A protein surface that mixes polar and oily groups poses a double problem: a binder must cover the hydrocarbon while offering new partners to the polar groups it strips of water. The site considered here, on the GntR-family DNA-binding transcriptional regulator YhcF from Bacteroidota, is such a surface, with asparagines and charged residues lying among nonpolar side chains.

Target sequence: MLFTSDKAIYLQIKELVMEKILLEEWLPDTKLPSVRDFGAEIEVNPNTVMRAYDILQQDQIIYNKRGVGFFVSPEARALAQQEKKKEFIETELPTFFKTMHLLKMEINEIINLYNDYKS

Starting design, a 93-residue minibinder: PPTVEELERALLDPELYTDILRAYEEQRRRLGPRAAAEVERRADDVFDAMNRLWVAVQRRKRRGGDDEDADEDDEEIARLAAAFERAYRRLLQ

Folding the sequences together gives this model.
Amino acid sequence: MLFTSDKAIYLQIKELVMEKILLEEWLPDTKLPSVRDFGAEIEVNPNTVMRAYDILQQDQIIYNKRGVGFFVSPEARALAQQEKKKEFIETELPTFFKTMHLLKMEINEIINLYNDYKS
Amino acid sequence: PPTVEELERALLDPELYTDILRAYEEQRRRLGPRAAAEVERRADDVFDAMNRLWVAVQRRKRRGGDDEDADEDDEEIARLAAAFERAYRRLLQ
Repeated sequence: MLFTSDKAIYLQIKELVMEKILLEEWLPDTKLPSVRDFGAEIEVNPNTVMRAYDILQQDQIIYNKRGVGFFVSPEARALAQQEKKKEFIETELPTFFKTMHLLKMEINEIINLYNDYKS
Repeated sequence: PPTVEELERALLDPELYTDILRAYEEQRRRLGPRAAAEVERRADDVFDAMNRLWVAVQRRKRRGGDDEDADEDDEEIARLAAAFERAYRRLLQ
């Protein structure tokens, strides 16, 4: 996984965890890696992973069992999908539409491109 | 100056995370909602600086003491440690 410099690393870790949940690589009520193990896997300091896990817990995407570790919430996929959709609509789509407008791209062209991507 | 092993131990210490978070929360309360974005940016800078230092420490640990690049790694670690300290000090202001 490549981290970018335009966003804090712990937010990128949060996005990575949400993606794993959305792709069903991490399933409800299963245990997440410890902050130490995940940090070693993605080459990040465990305390930075802990900040990401704390935010995911505040957002109810994961939960903690004291003395055991962190687990995927039953609602995690729905919550992660809702948050990613909101973020996409609010932050990425306006820029995308602005570029389409400048290039005079028609909406049908986008429909065709998306159908090709899906196939 | 601390050794690579001493830095690694300090950077792995969960108390470091707790201290940074406590400082962040205290500054959020002290400076109020109008400063919230700035206080959050300062906390983000602390974690980013911590991670840059961590990566340099891990690289140096893998090289050991006999590599001709070890002096350059030690100089980078010192620079990144100072940057981390400055970021943390800024959060406390």

Every structure and every effect on binding described here is a computed estimate, plausible perhaps, but unmeasured.

At the start, binder residues L11, L12 and D13 meet the target's N45, P46 and N47. Y17, on the binder's second helix, lies along the target helix from N47 to D54. The binder's third helix spans the site, reaching target residues A8 to Y10, V44 to T48, and R51. Each step mutates the baseline, meaning the best design so far, and is compared with it.

## Step 1: F47L and D48M

Together, F47L and D48M in the third helix come out far behind in the prediction. The phenylalanine rests against target R51, whereas the leucine meets target Y10 instead. The methionine settles against target I9, which the aspartate only grazes. Elsewhere, binder Y17 loses target M50 and D54, and binder M50 loses target N47. The interface seems to shift, but neither mutation can be blamed alone.

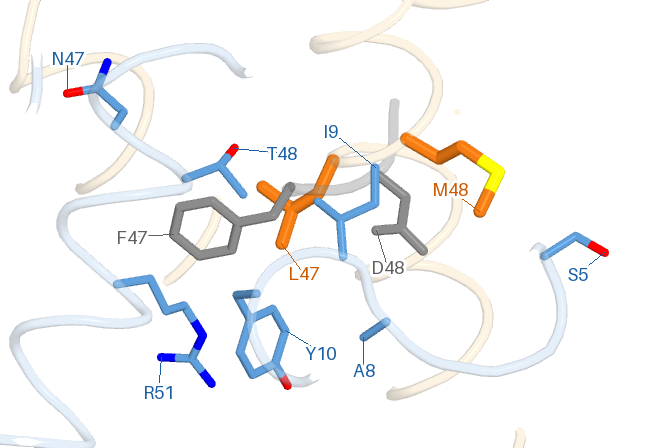
F47L and D48M near target I9, Y10 and R51, with old side chains in gray, new ones in orange and target residues in blue. Only one of the repeated predictions is pictured each time, with dashes for its possible hydrogen bonds; a bond that most other predictions lack is treated as absent in the text.

## Step 2: D13S

D13S, in the loop after the first helix, comes out about level with the baseline and is not kept. Both residues hydrogen-bond to target N47 through the binder's backbone, which probably explains why the side chain can change. Binder L21 gains contact with target R51, while binder M50 loses target T48.

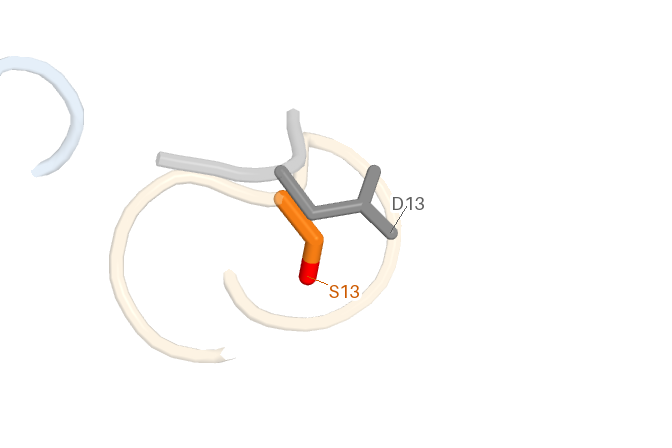
D13S, with no target residue near enough to be drawn.

## Step 3: M50I

The calculation strongly disfavors M50I in the binder's third helix. Methionine lies across target N45, N47 and T48, while isoleucine reaches only N45. Both are hydrophobic, so shape is the likely difference: a long, flexible chain can follow a surface that a shorter one, branched near the backbone, cannot.

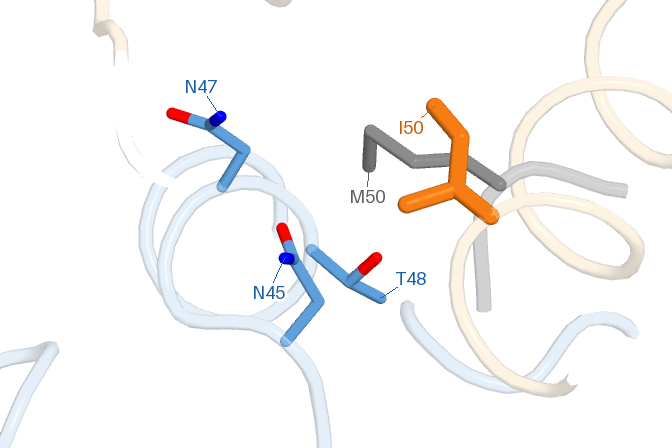
Binder M50I beside target N45, N47 and T48.

## Step 4: Y17I and F47Y

Pairing Y17I in the second helix with F47Y in the third puts the design far behind in the prediction. In the baseline, Y17 covers target N47, M50, R51 and D54 and hydrogen-bonds to D54, while F47 touches target R51. The variant cannot be placed reliably on the target, so its contacts are unknown, and this step alone cannot separate the two mutations.

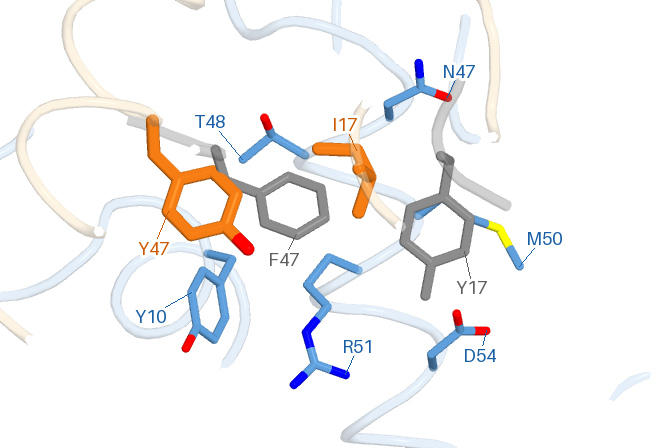
Y17I and F47Y with target Y10, N47, M50, R51 and D54.

## Step 5: L12A and W54M

L12A in the first helix, combined with W54M in the third, is heavily disfavored by the calculation. The original leucine sits on target P46, and the tryptophan spreads over target V44, N45 and P46. With both made smaller, no dependable arrangement emerges. Lost cover around the proline is a plausible cause, though each mutation's share is unknown.

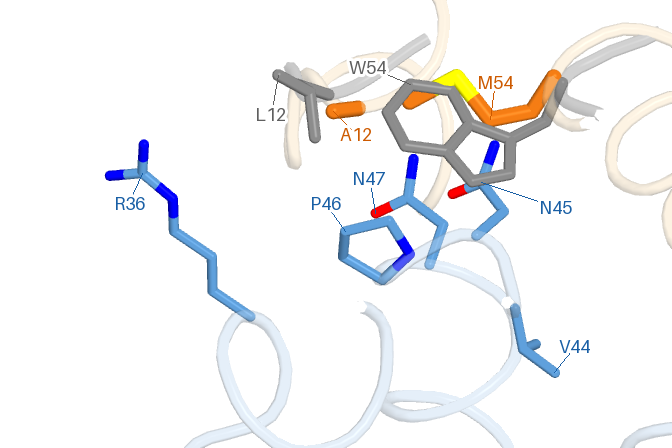
L12A and W54M around target V44, N45 and P46.

## Step 6: Y17A

Y17A comes out behind in the prediction. Alanine keeps contact with target N47 but gives up target M50, R51 and D54, including the hydrogen bond. Binder D44 also loses target Y10, and binder M50 loses target T48, suggesting that the tyrosine helps seat the neighboring helix as well as its own.

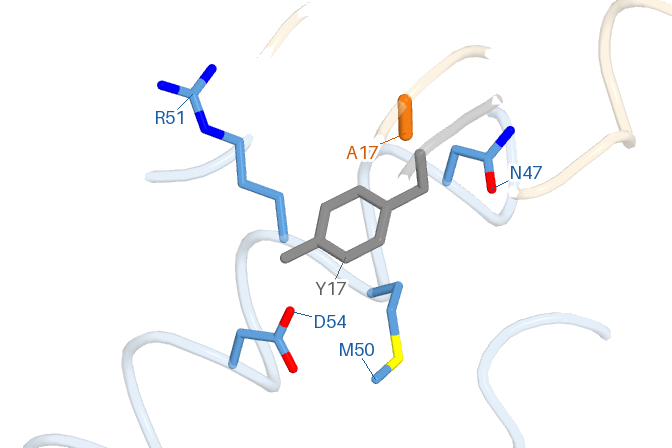
Y17A facing target N47, M50, R51 and D54.

## Step 7: D44L

The third-helix mutation D44L is disfavored by the calculation. Leucine touches target A8 and Y10, as aspartate does, but cannot hydrogen-bond to Y10, and binder M50 slips off target T48. The missing bond need not be the cause, since a bulkier, nonpolar side chain may simply fit this spot poorly.

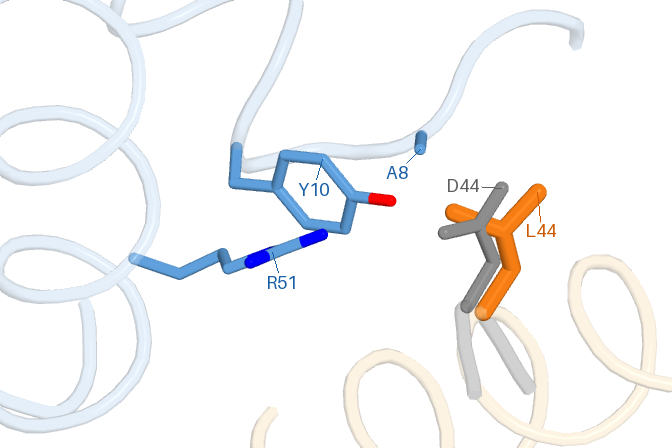
D44L near target A8, Y10 and R51.

## Step 8: F47S

With F47S, the design falls far behind in the prediction. The ring that lies against target R51 gives way to a small polar group, and the binder's placement becomes uncertain. An aromatic face suits the flat, charged end of an arginine, and serine presumably offers too little surface to replace it.

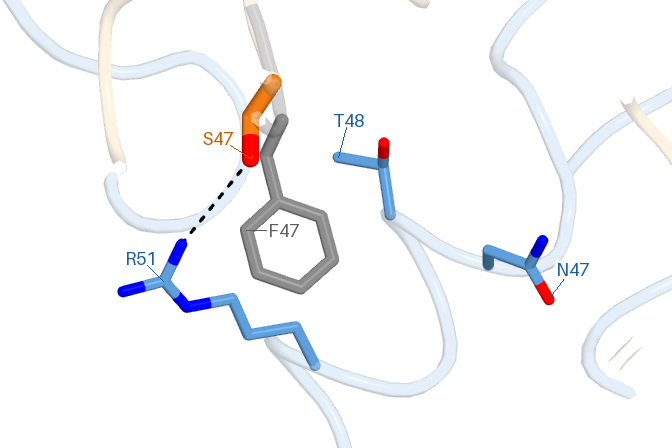
F47S alongside target N47, T48 and R51.

## Step 9: L11Q

L11Q, in the first helix, is strongly disfavored by the calculation. Leucine's backbone hydrogen-bonds to target N45 and N47, while the variant yields no trustworthy complex. Glutamine has the same backbone atoms, so those contacts do not explain the result. The leucine side chain may help hold this segment in position.

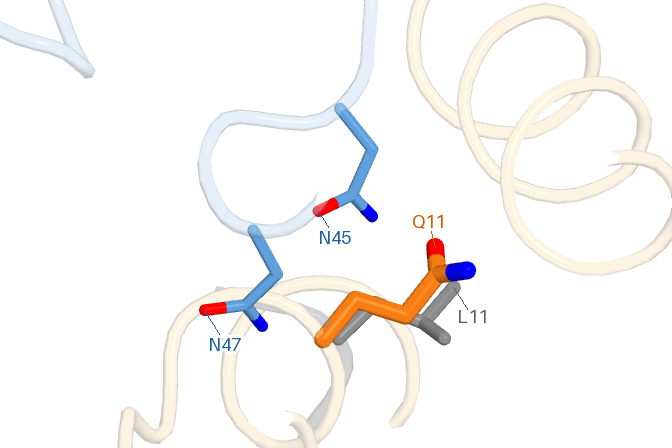
L11Q next to target N45 and N47.

## Step 10: L11K

L11K also comes out far behind in the prediction. No reliable placement remains in which to look for the backbone bonds to target N45 and N47. Lysine has a long hydrocarbon stem, but with its charged tip it appears to be a poor substitute for a compact nonpolar group.

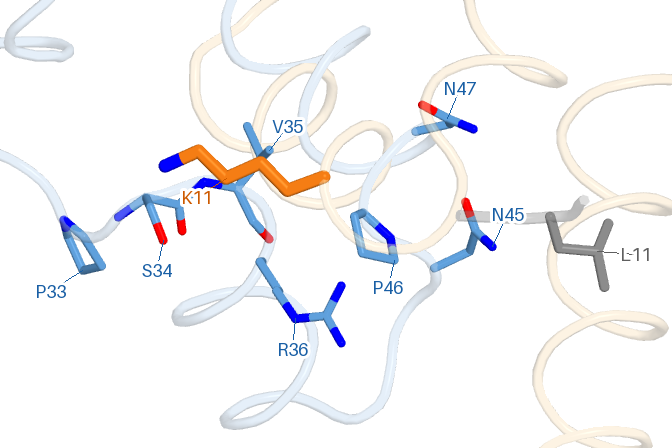
L11K laid onto the earlier design's pose, near target R36, N45, P46 and N47.

## Step 11: F47Y

F47Y on its own is favored by the calculation and enters the baseline. Tyrosine preserves the ring's contact with target R51 and adds contact with target Y10. Its hydroxyl extends the ring with a polar tip, which may suit the space between these partly polar neighbors. In hindsight, the loss in step 4 points to Y17I, alone or through the combination.

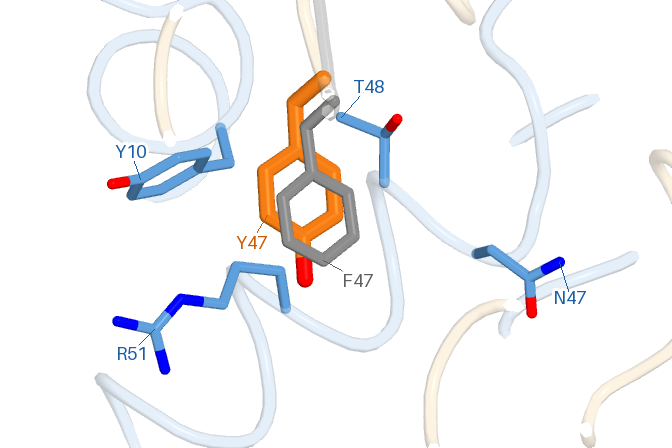
F47Y among target Y10, N47, T48 and R51.

## Step 12: L11R

On the new baseline, L11R lands far behind in the prediction. Where leucine's backbone bonds to target N45 and N47, the arginine variant has no well-defined position on the target. As with lysine, a long, positively charged side chain may unsettle the end of the first helix.

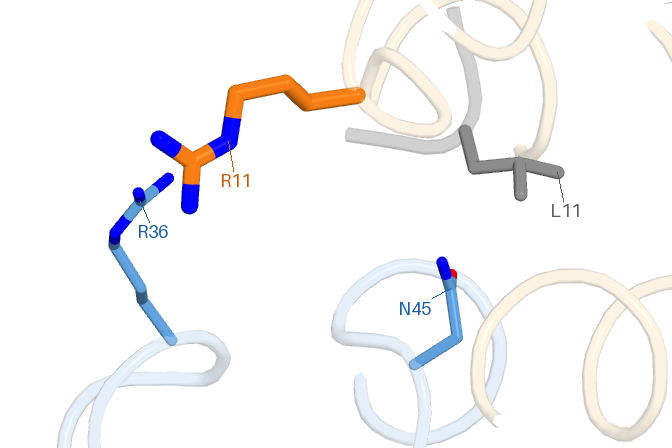
L11R overlaid on the earlier design's pose, with target R36 and N45.

## Step 13: L11Q

L11Q, now in a binder carrying Y47, is again strongly disfavored by the calculation. The complex is too uncertain to show whether the backbone bonds to target N45 and N47 survive. Because neutral glutamine fares as poorly as lysine and arginine, losing leucine's shape and nonpolar character is a likelier cause than charge alone.

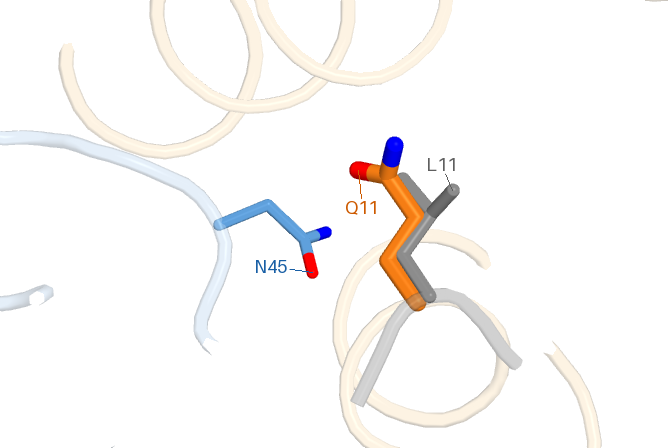
L11Q beside target N45.

## Step 14: Y17M

The prediction puts Y17M far behind the baseline. Methionine still touches target N47, M50 and R51 but loses both the packing and the hydrogen bond with target D54. Binder M50 loses target T48, and a new salt bridge from binder E40 to target R51 does not compensate. Hydrophobic contact alone seems insufficient here, so tyrosine's ring, its hydroxyl or both probably matter.

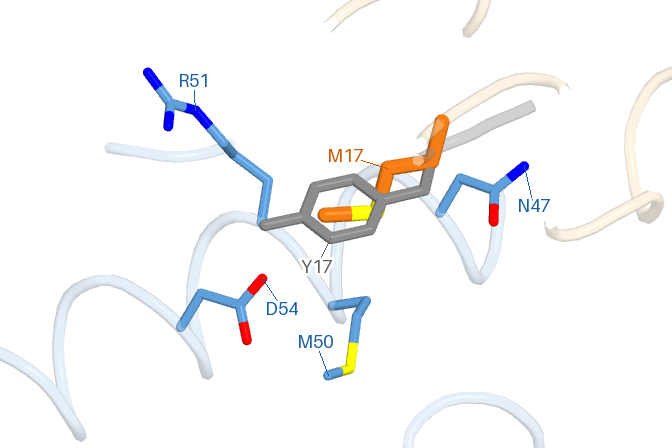
Y17M against target N47, M50, R51 and D54.

## Step 15: L21Q and A43E

L21Q in the second helix and A43E in the third come out ahead in the prediction, and both are carried forward. Leucine only brushes target R51 and D54, whereas glutamine lies against R51 and hydrogen-bonds to it. Alanine has no lasting target contact, whereas glutamate forms a salt bridge with the same arginine. An arginine can donate hydrogen bonds in several directions, so an amide and a carboxylate plausibly complement it together. Neither mutation is tested alone, and the gain belongs to the pair.

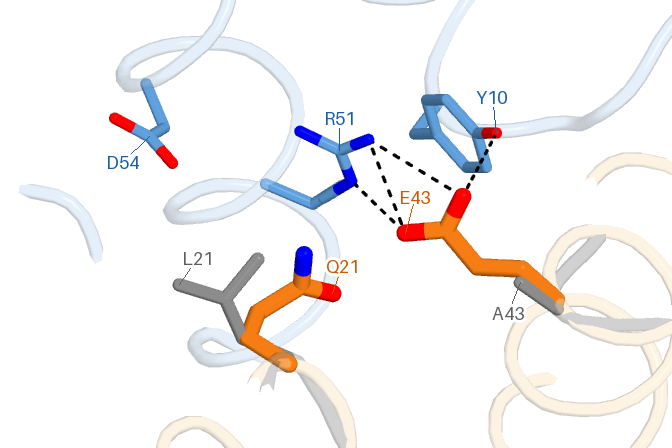
L21Q and A43E with target Y10, R51 and D54.

## Step 16: D44G

The calculation favors D44G, which joins the baseline. Glycine gives up aspartate's hydrogen bond to target Y10 and scarcely reaches target A8 or Y10, but binder E43 now packs against that tyrosine. Removing the side chain may make room for this, or ease repulsion between adjacent acids on the binder, enough to offset glycine's usual cost in a helix. Limited room would also fit the result for leucine in step 7, although that baseline differs.

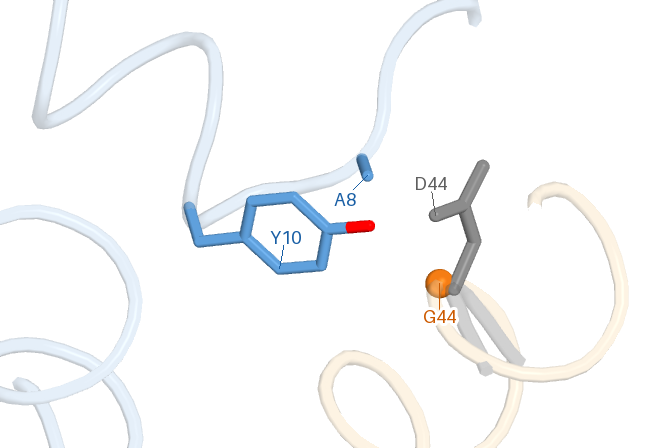
D44G opposite target A8 and Y10.

## Step 17: N51E

N51E, in the third helix, leaves the prediction essentially unchanged, so the baseline keeps asparagine. Glutamate retains the contacts with target I9 and V44 and the hydrogen bond to the backbone of target N45. It adds packing on target N45 and T48 and a hydrogen bond to T48, while binder W54 loses target P46. That loss, or the cost of partly burying a charge, may cancel the gains.

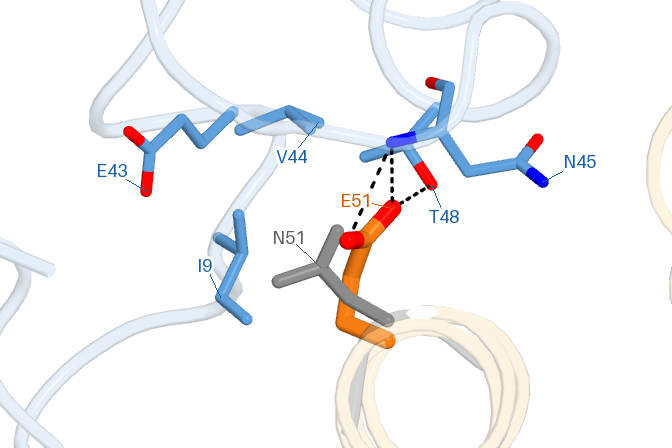
N51E near target I9, V44, N45 and T48.

## Step 18: P14K

P14K, at the start of the second helix, is neither favored nor disfavored by the calculation and is not retained. Proline and lysine alike only skim target N47, and binder D48 gains contact with target I9. The position probably lies too near the rim for this exchange to matter.

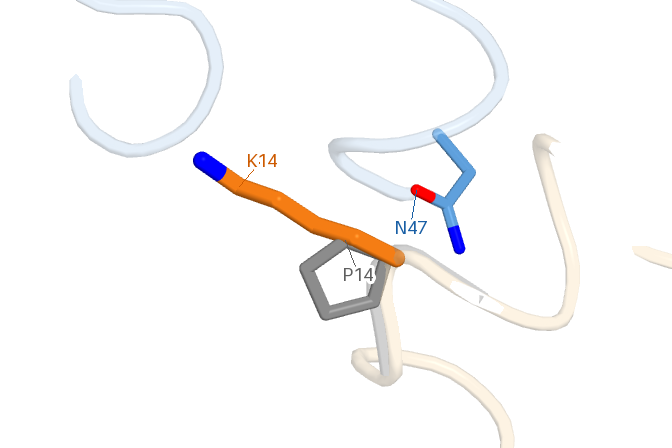
P14K close to target N47.

## The best design and what the target wants

The best design is the baseline from step 16, carrying L21Q, A43E, D44G and F47Y. It comes out far ahead of the start in the prediction, and its interface is modelled with confidence.

Final sequence: PPTVEELERALLDPELYTDIQRAYEEQRRRLGPRAAAEVERREGDVYDAMNRLWVAVQRRKRRGGDDEDADEDDEEIARLAAAFERAYRRLLQ

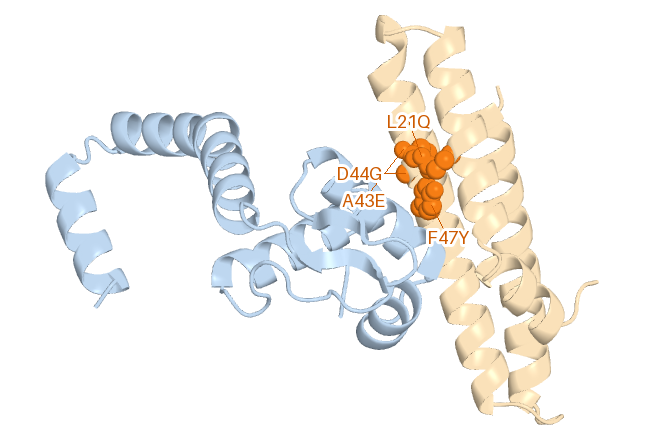
The whole final complex, with the target in pale blue, the binder in pale orange and side chains that differ from the start as orange spheres.

The predictions favor a binder that surrounds target R51 with aromatic rings and polar partners. Tyrosine at binder position 17 lies along the target helix and hydrogen-bonds to target D54, while tyrosine at 47 touches target Y10, T48 and R51 in the final model. Glutamine at 21 and glutamate at 43 are favored as a pair: the first rests on the arginine, and the second forms a salt bridge with it and a hydrogen bond with target Y10. Beside that glutamate, glycine is preferred to aspartate at 44.

Around target V44 to T48, the predictions favor keeping leucine at binder position 11, the backbone hydrogen bonds from 11 and 13, and a flexible methionine at 50. Position 51 accepts asparagine or glutamate, both bonding to the backbone of target N45. Binder L12 and W54 cover target P46 and are best kept, though they are tested only together. Binder D48 bonds to the backbone of target I9, but its own contribution is not isolated. Serine at 13 and lysine at 14 are tolerated.

The calculation argues against long polar or positively charged side chains at 11, removing the ring at 17 or 47, leucine's bulk at 44, and isoleucine's early branch at 50. Across the site, it favors side chains whose shape and polarity both match the target groups they cover.